The target was a GYD domain-containing protein.

Target sequence: MLFLALLKVSASRAGDLPSFLKRIKSVTPPSNVKVHQVYFLFGQYDGAVIFDAPDLPSAKDFIVRISIPAVYKIEALPAIPVEEL

Starting minibinder: SKKLTRRDMREILRALLAIAEKNGVRIFQLELLLDFFEGGEEEGDEEEVEDDEDIVEDIRQMVANAPPKVREKLEKVLNKAIREFRRRQ

This is the structural model for those sequences.
């Protein structure tokens, strides 16, 4: 299953967001999770992670593993590529 | 009292990660958090972390979920460092 994780950094948490997002891309995920792409975003969200997991519990476990709630919030959306509709 | 600074956060995180590494343990959330504080403004070391209590609580949860073999040592170092940095005010 494909997921889109959207990250929003707290406004009080100034930092080097590009370096942080690059670190997420370089993480060794759980063996059942594959990170495809990580984006820096402009607008309401600050970053995005596109990843695969076999099911919702596995996706949630990965999100929890990369979550630091006081620093940023993550909204994960199950996604289907339009070519698979 | 006074909030922890960005330098304080980096020092805490480096100390915790050093203990974990010495014991063959990786705590990925601590690594991410360290990168956040290292990747910030270059001259912001003395900038106070506004929500430092919330971040400390996140660190406590990461330590509480650490493998038992390092958990107590990490908790002791975390608590000692926080007391010392807040007391220097």
């Amino acid at each position: 299953m494909l997921f889109l994780a959207l990250l929003k950094v707290s406004a009080s948490r100034a930092g080097d967001l590009p370096s942080f997002l690059k670190r997420i891309k370089s993480v060794t995920p759980p063996s059942n999770v594959k990170v495809h792409q990580v984006y820096f975003l402009f607008g309401q969200y600050d970053g995005a992670v596109i990843f695969d997991a076999p099911d919702l519990p596995s996706a949630k476990d990965f999100i929890v593993r990369i979550s630091i709630p006081a620093v940023y919030k993550i909204e994960a959306l199950p996604a289907i590529p339009v070519e698979e509709l | 009292s006074k909030k922890l600074t960005r330098r304080d956060m980096r020092e805490i995180l480096r100390a915790l990660l050093a203990i974990a590494e010495k014991n063959g343990v990786r705590i990925f959330q601590l690594e991410l958090l360290l990168d956040f504080f290292e990747g910030g403004e270059e001259e912001g070391d003395e900038e106070e972390v506004e929500d430092d209590e919330d971040i400390v609580e996140d660190i406590r949860q990461m330590v509480a979920n650490a493998p038992p073999k390092v958990r107590e040592k990490l908790e002791k170092v975390l608590n000692k460092a926080i007391r010392e940095f807040r007391r220097r005010q």

All structures and binding changes here were predicted by a computational model, and none was measured.

The first variant, G40Y, left predicted affinity about the same. In a binder loop, G40 had only grazed the target's D16, whereas the tyrosine rested against the target's G15 and hydrogen-bonded to its backbone. The added contacts brought no clear benefit, so the starting design remained the parent sequence.

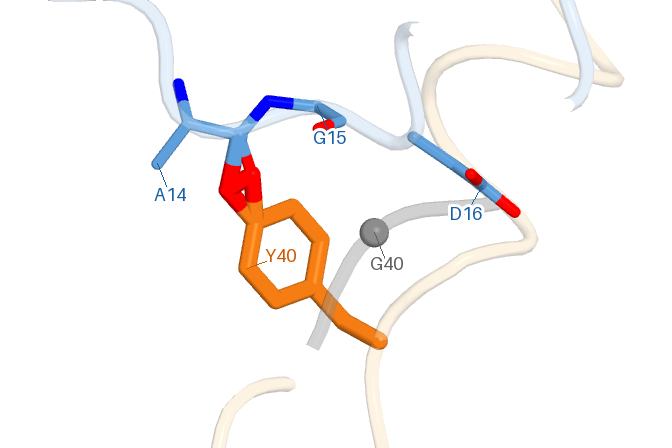
G40Y beside target A14, G15 and D16, with the old side chain in gray, the new one in orange and target residues in blue. In every panel, a dashed line is a polar contact in that particular model; the description keeps to bonds found in a majority of the models.

R6T/D58E made little difference to the prediction. Position 6, in the binder's first helix, had no consistent target contact with either side chain. In its third helix, E58 kept the aspartate's contact with target I68 and hydrogen bond to the A70 backbone, while adding packing against P69 and A70. Neither mutation was kept.

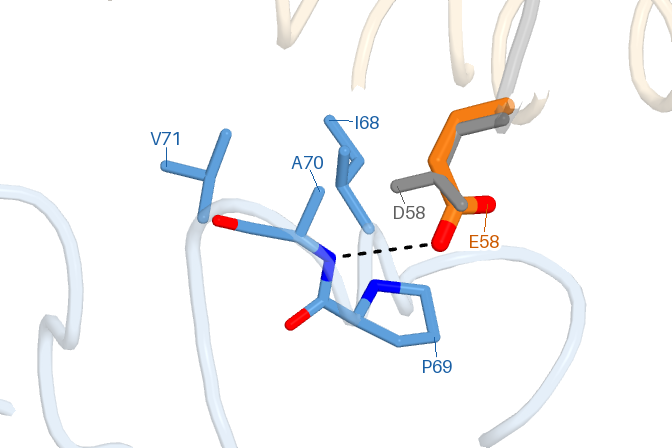
D58E with target I68, P69, A70 and V71.

The predicted effect of F28D was neutral. In the binder's second helix, the phenylalanine had lain against target V27 and I66, and the aspartate touched only V27. The aromatic ring seemed dispensable, but the parent sequence stayed as it was.

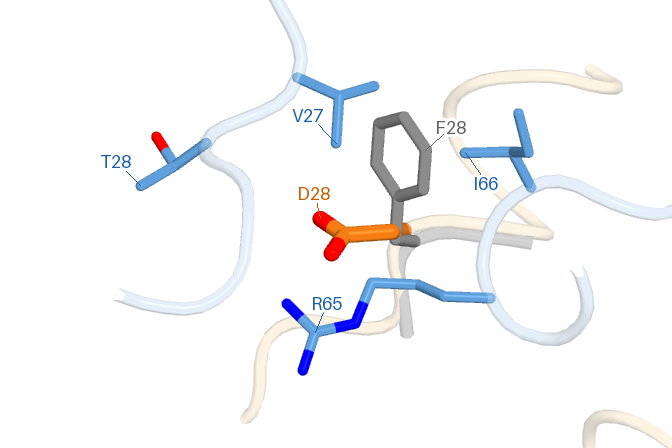
F28D with target V27, T28, R65 and I66.

L32N/G39N came out behind in the prediction. The binder's L32, in the second helix, had nestled among target F20, R23, I24 and I66, while its loop residue G39 just brushed target D16. The variant could not be placed reliably on the target. A polar amide in that largely hydrophobic patch was a plausible cause, though G39N may have contributed.

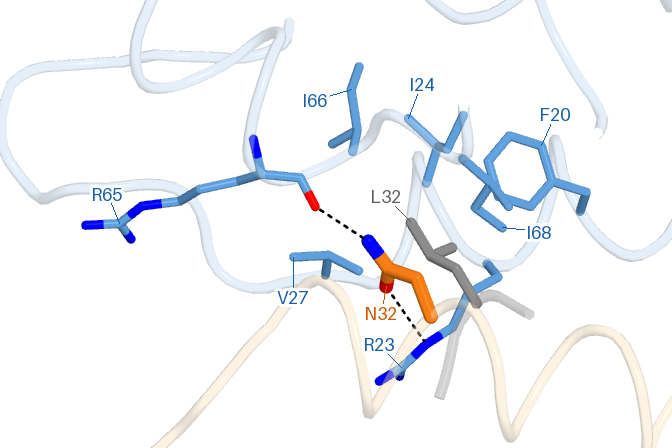
L32N with target F20, R23, I24 and I66.

With L32I/D35A, predicted affinity was higher, and this became the parent sequence. The isoleucine kept target F20, I24 and I66 and exchanged R23 for I68, giving it a more purely hydrophobic set of partners. One helical turn along, A35 still touched target R23 but gave up the aspartate's salt bridge. A better fit at 32 or a smaller side chain at 35 could have explained the gain.

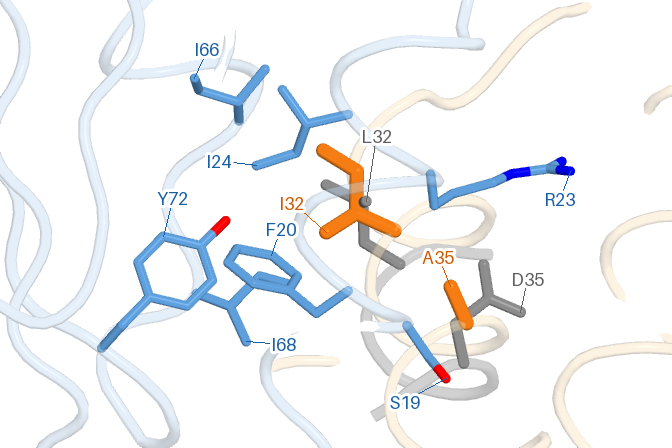
L32I/D35A with target F20, R23, I24, I66 and I68.

F36W/D58I fell far behind in the prediction. The binder's F36, in the second helix, had leaned on target R13 and V71, and its D58 had hydrogen-bonded to the target's A70 backbone. No dependable binding arrangement emerged for the variant. Tryptophan may have been too bulky, and an isoleucine side chain cannot make that hydrogen bond, but the two effects could not be separated.

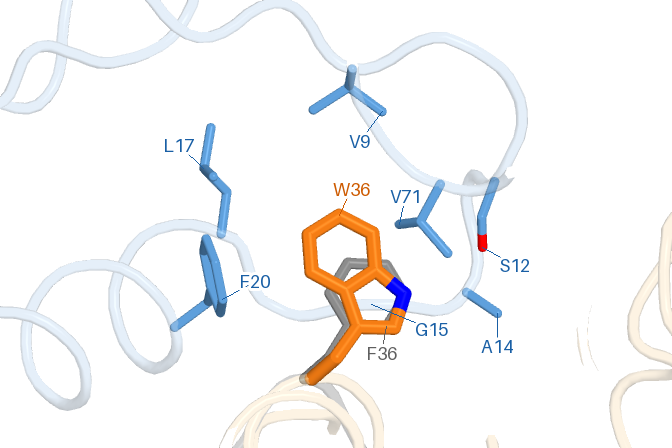
F36W with target residues including S12, L17, F20 and V71.

Predicted affinity was much lower for M62R. From the binder's third helix, the methionine had made a hydrophobic contact with target I68. With arginine there, the model found no convincing complex, which suggested that a long, charged side chain was poorly tolerated against that nonpolar surface.

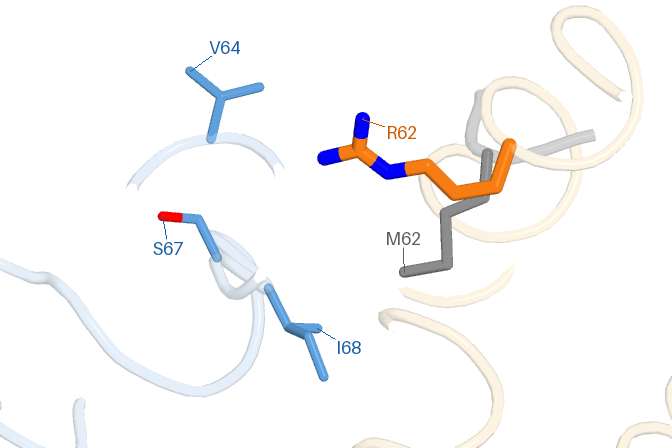
M62R with target V64, S67 and I68.

D58Y/M62F had a strongly negative predicted effect. Both original binder residues had touched target I68, and the variant's position on the target was uncertain. Two rigid rings may have crowded the target loop around I68, and losing the aspartate's hydrogen bond to target A70 could also have mattered.

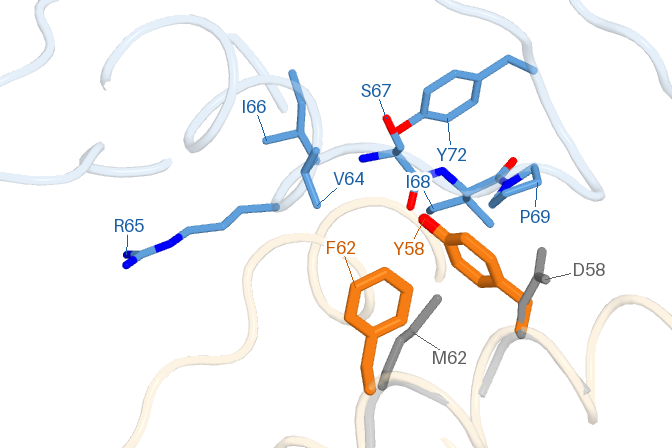
D58Y/M62F laid onto the earlier design's pose, with target S67, I68, P69 and Y72.

F36G came out far ahead in the prediction and was carried forward. The ring's contacts with target R13 and V71 disappeared, and the glycine only skimmed D16, S19 and F20. Nearby, binder A35 reached target S19, while binder Q29 gained contact with target I68 and moved its hydrogen bond from the backbone of S67 to that of V64. Removing bulk probably let the second helix settle better against the target, a reading consistent with the earlier tryptophan variant.

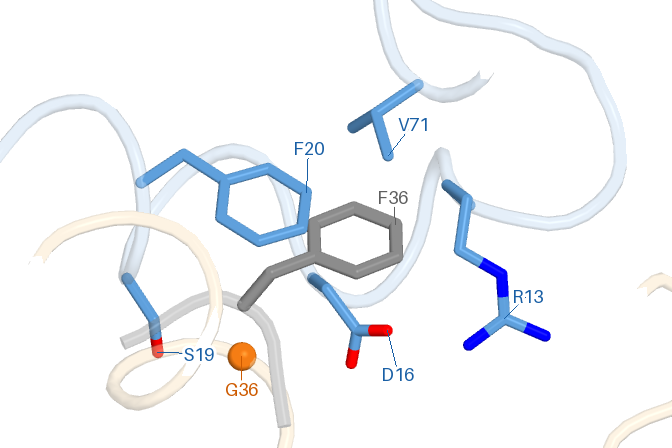
F36G with target R13, D16, S19, F20 and V71.

For R6K/I32L, predicted affinity was much lower. In the parent sequence, R6 now formed a salt bridge with target D16, despite lying near the target's positive R13, and lysine held no lasting contact. Leucine at 32 retained target R23, I24 and I66 but lost F20 and I68. Isoleucine, which branches closer to the backbone, may have fitted the patch better, although either of these conservative swaps could have caused the drop.

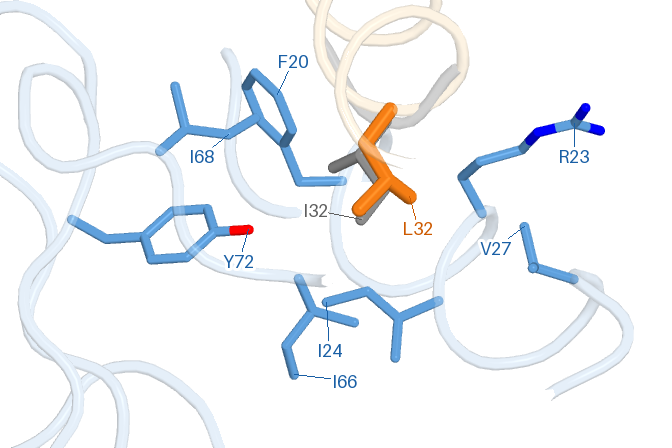
I32L with target F20, R23, I24, I66 and I68.

A81M finished level with the parent sequence in the prediction and was not adopted. This position in the binder's fourth helix had no persistent contact with the target as either alanine or methionine.

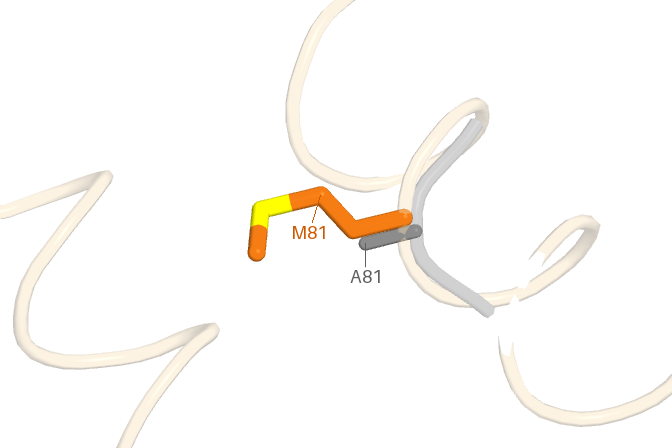
A81M, with no target residue close enough to be drawn.

The predicted effect of F28D/A35G was positive, making it the new parent sequence. Binder F28 had by now shifted onto target P29, P30 and R65, and the aspartate formed a salt bridge with R65, which it had not done in the earlier, neutral F28D variant. G35 only lightly touched target S19 and R23, where alanine had packed. Binder R26 and Q29 also gained hydrogen bonds to the target backbone at T28 and S67, respectively. Both the charge pair and the reduced bulk may have helped.

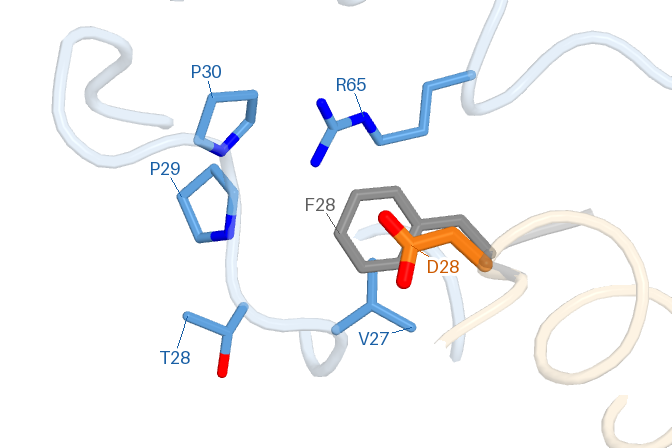
F28D with target V27, T28, P29, P30 and R65.

E50T left predicted affinity essentially unchanged and was set aside. Glutamate and threonine in this binder loop both made only glancing contact with target S12 and R13, so the negative charge at 50 appeared to add little.

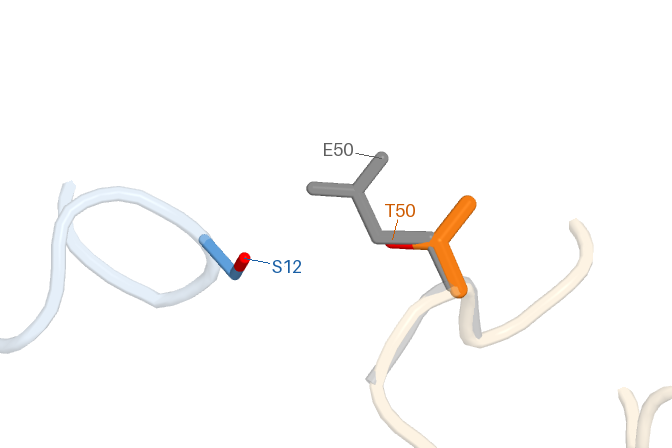
E50T with target S12.

R6Y/D51H came out far behind in the prediction. Tyrosine lost the salt bridge from binder R6 to target D16 and scarcely reached R13. The binder's loop residue D51 had rested against target S12 and R13 and formed a salt bridge with the latter, whereas histidine merely grazed S12. Removing these charge pairs was the likely cost, though the share of each was unknown.

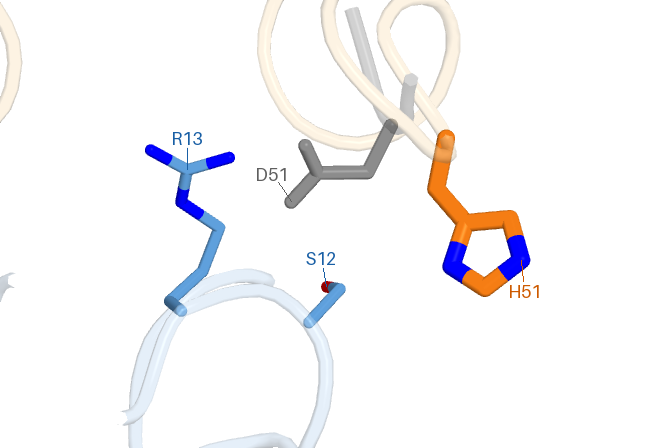
D51H with target S12 and R13.

Predicted affinity was far lower with Q29D/E50H. From the binder's second helix, Q29 had hydrogen-bonded to the target backbone at V64 and S67 and lain against R65. Aspartate, which is shorter and lacks the amide's hydrogen-bond donor, made only a main-chain bond to R65. H50 had no stable contact, and neighboring D51 stopped packing against target S12 and R13. The lost glutamine bonds seemed a likely cause, but E50H could not be excluded.

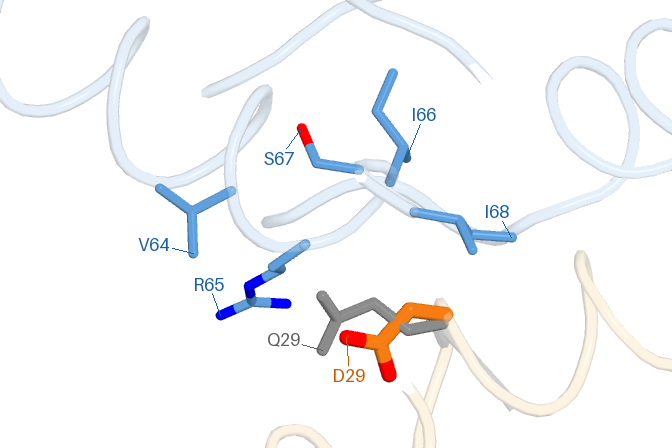
Q29D with target V64, R65, I66, S67 and I68.

R26M had a negative predicted effect. The arginine, in the binder loop before the second helix, had donated a hydrogen bond to the backbone of target T28. Methionine could not supply that bond and found no regular partner, which probably outweighed the packing gained by binder D28 on target V27 and by binder I32 on target F20.

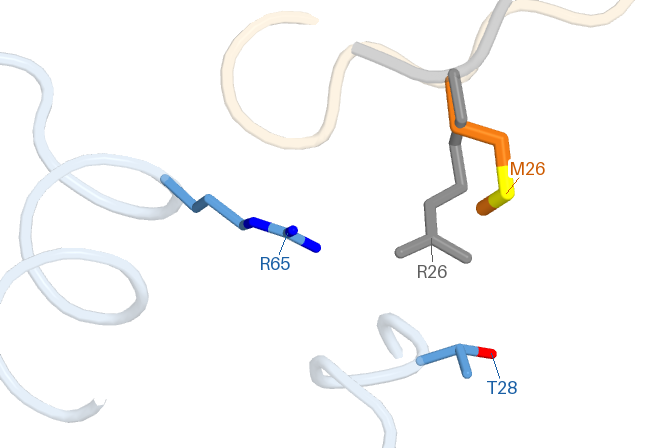
R26M with target T28 and R65.

D28E/G35A came out behind in the prediction. Glutamate preserved the salt bridge to target R65 but no longer packed against it, and alanine restored packing with target S19 and R23. Binder R26 moved close to the like-charged target R23, and binder E31 lost its backbone hydrogen bond to that residue. Slightly larger side chains apparently disturbed the fit, though neither mutation was tested alone.

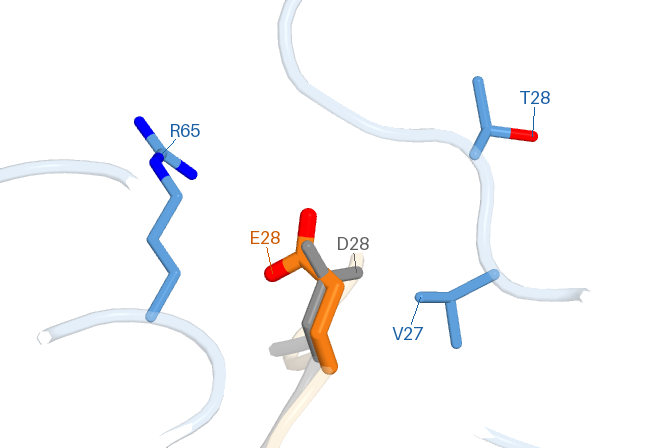
D28E with target V27, T28 and R65.

The predicted effect of A18P was negligible, and it was not kept. Neither residue engaged the target from this site in the binder's first helix. Proline usually strains a helix, but no penalty was evident here.

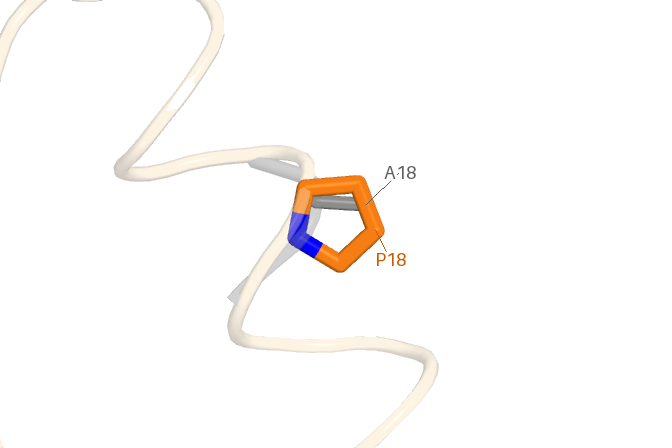
A18P, with no target residue near enough to show.

R26M/E50R lowered predicted affinity. Methionine again removed the hydrogen bond to target T28. R50 lost the glutamate's faint contact with target S12 and R13, and binder D51 ceased to pack against them. The setback resembled that of R26M alone, so position 26 could have accounted for most of it.

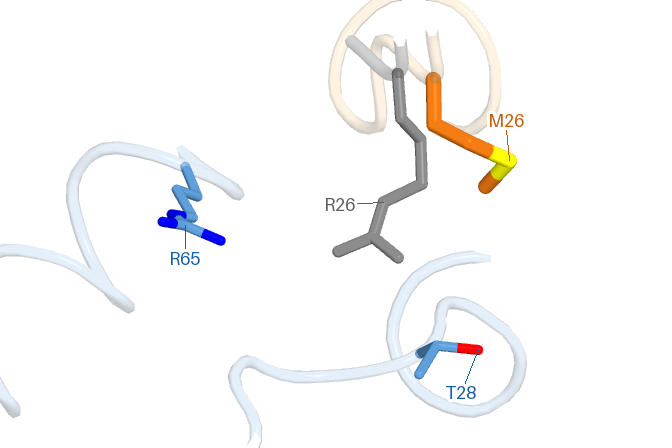
R26M from the R26M/E50R variant, with target T28 and R65.

The best design overall carried F28D/L32I/D35G/F36G. Its predicted affinity was much higher than that of the starting minibinder, and its interface was modelled with confidence.

Final sequence: SKKLTRRDMREILRALLAIAEKNGVRIDQLEILLGGFEGGEEEGDEEEVEDDEDIVEDIRQMVANAPPKVREKLEKVLNKAIREFRRRQ

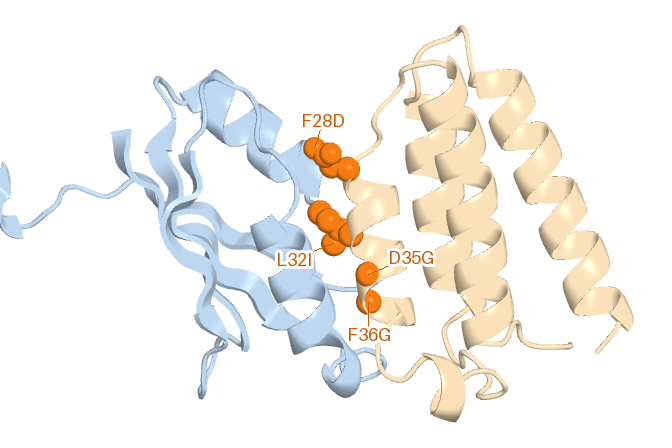
The final complex, with the target in pale blue, the binder in pale orange and side chains that differ from the start as orange spheres.

For this target, the predictions favored a binder helix with hydrophobic side chains at its center and very little bulk beside them. Binder I32 and L33 covered the target's F20, I24, I66 and I68, with binder M62 also meeting I68. Glycine at 36 gave the clearest single gain, and the best design had glycine at 35 too.

Around that center, the predictions favored specific polar partners. Binder R26, Q29 and D58 hydrogen-bonded to the target backbone, with glutamate an equal substitute at 58 in the starting design. Binder D28 and D51 paired with target R65 and R13, and binder R6 with target D16.

The predictions argued against a large ring at binder position 36, arginine at 62 and loss of the hydrogen-bond donor at 26. With less certainty, because the mutations came in pairs, they also disfavored asparagine or leucine at 32, aspartate at 29, bulky uncharged residues at 58, phenylalanine at 62 and breaking the salt bridges at 6 and 51.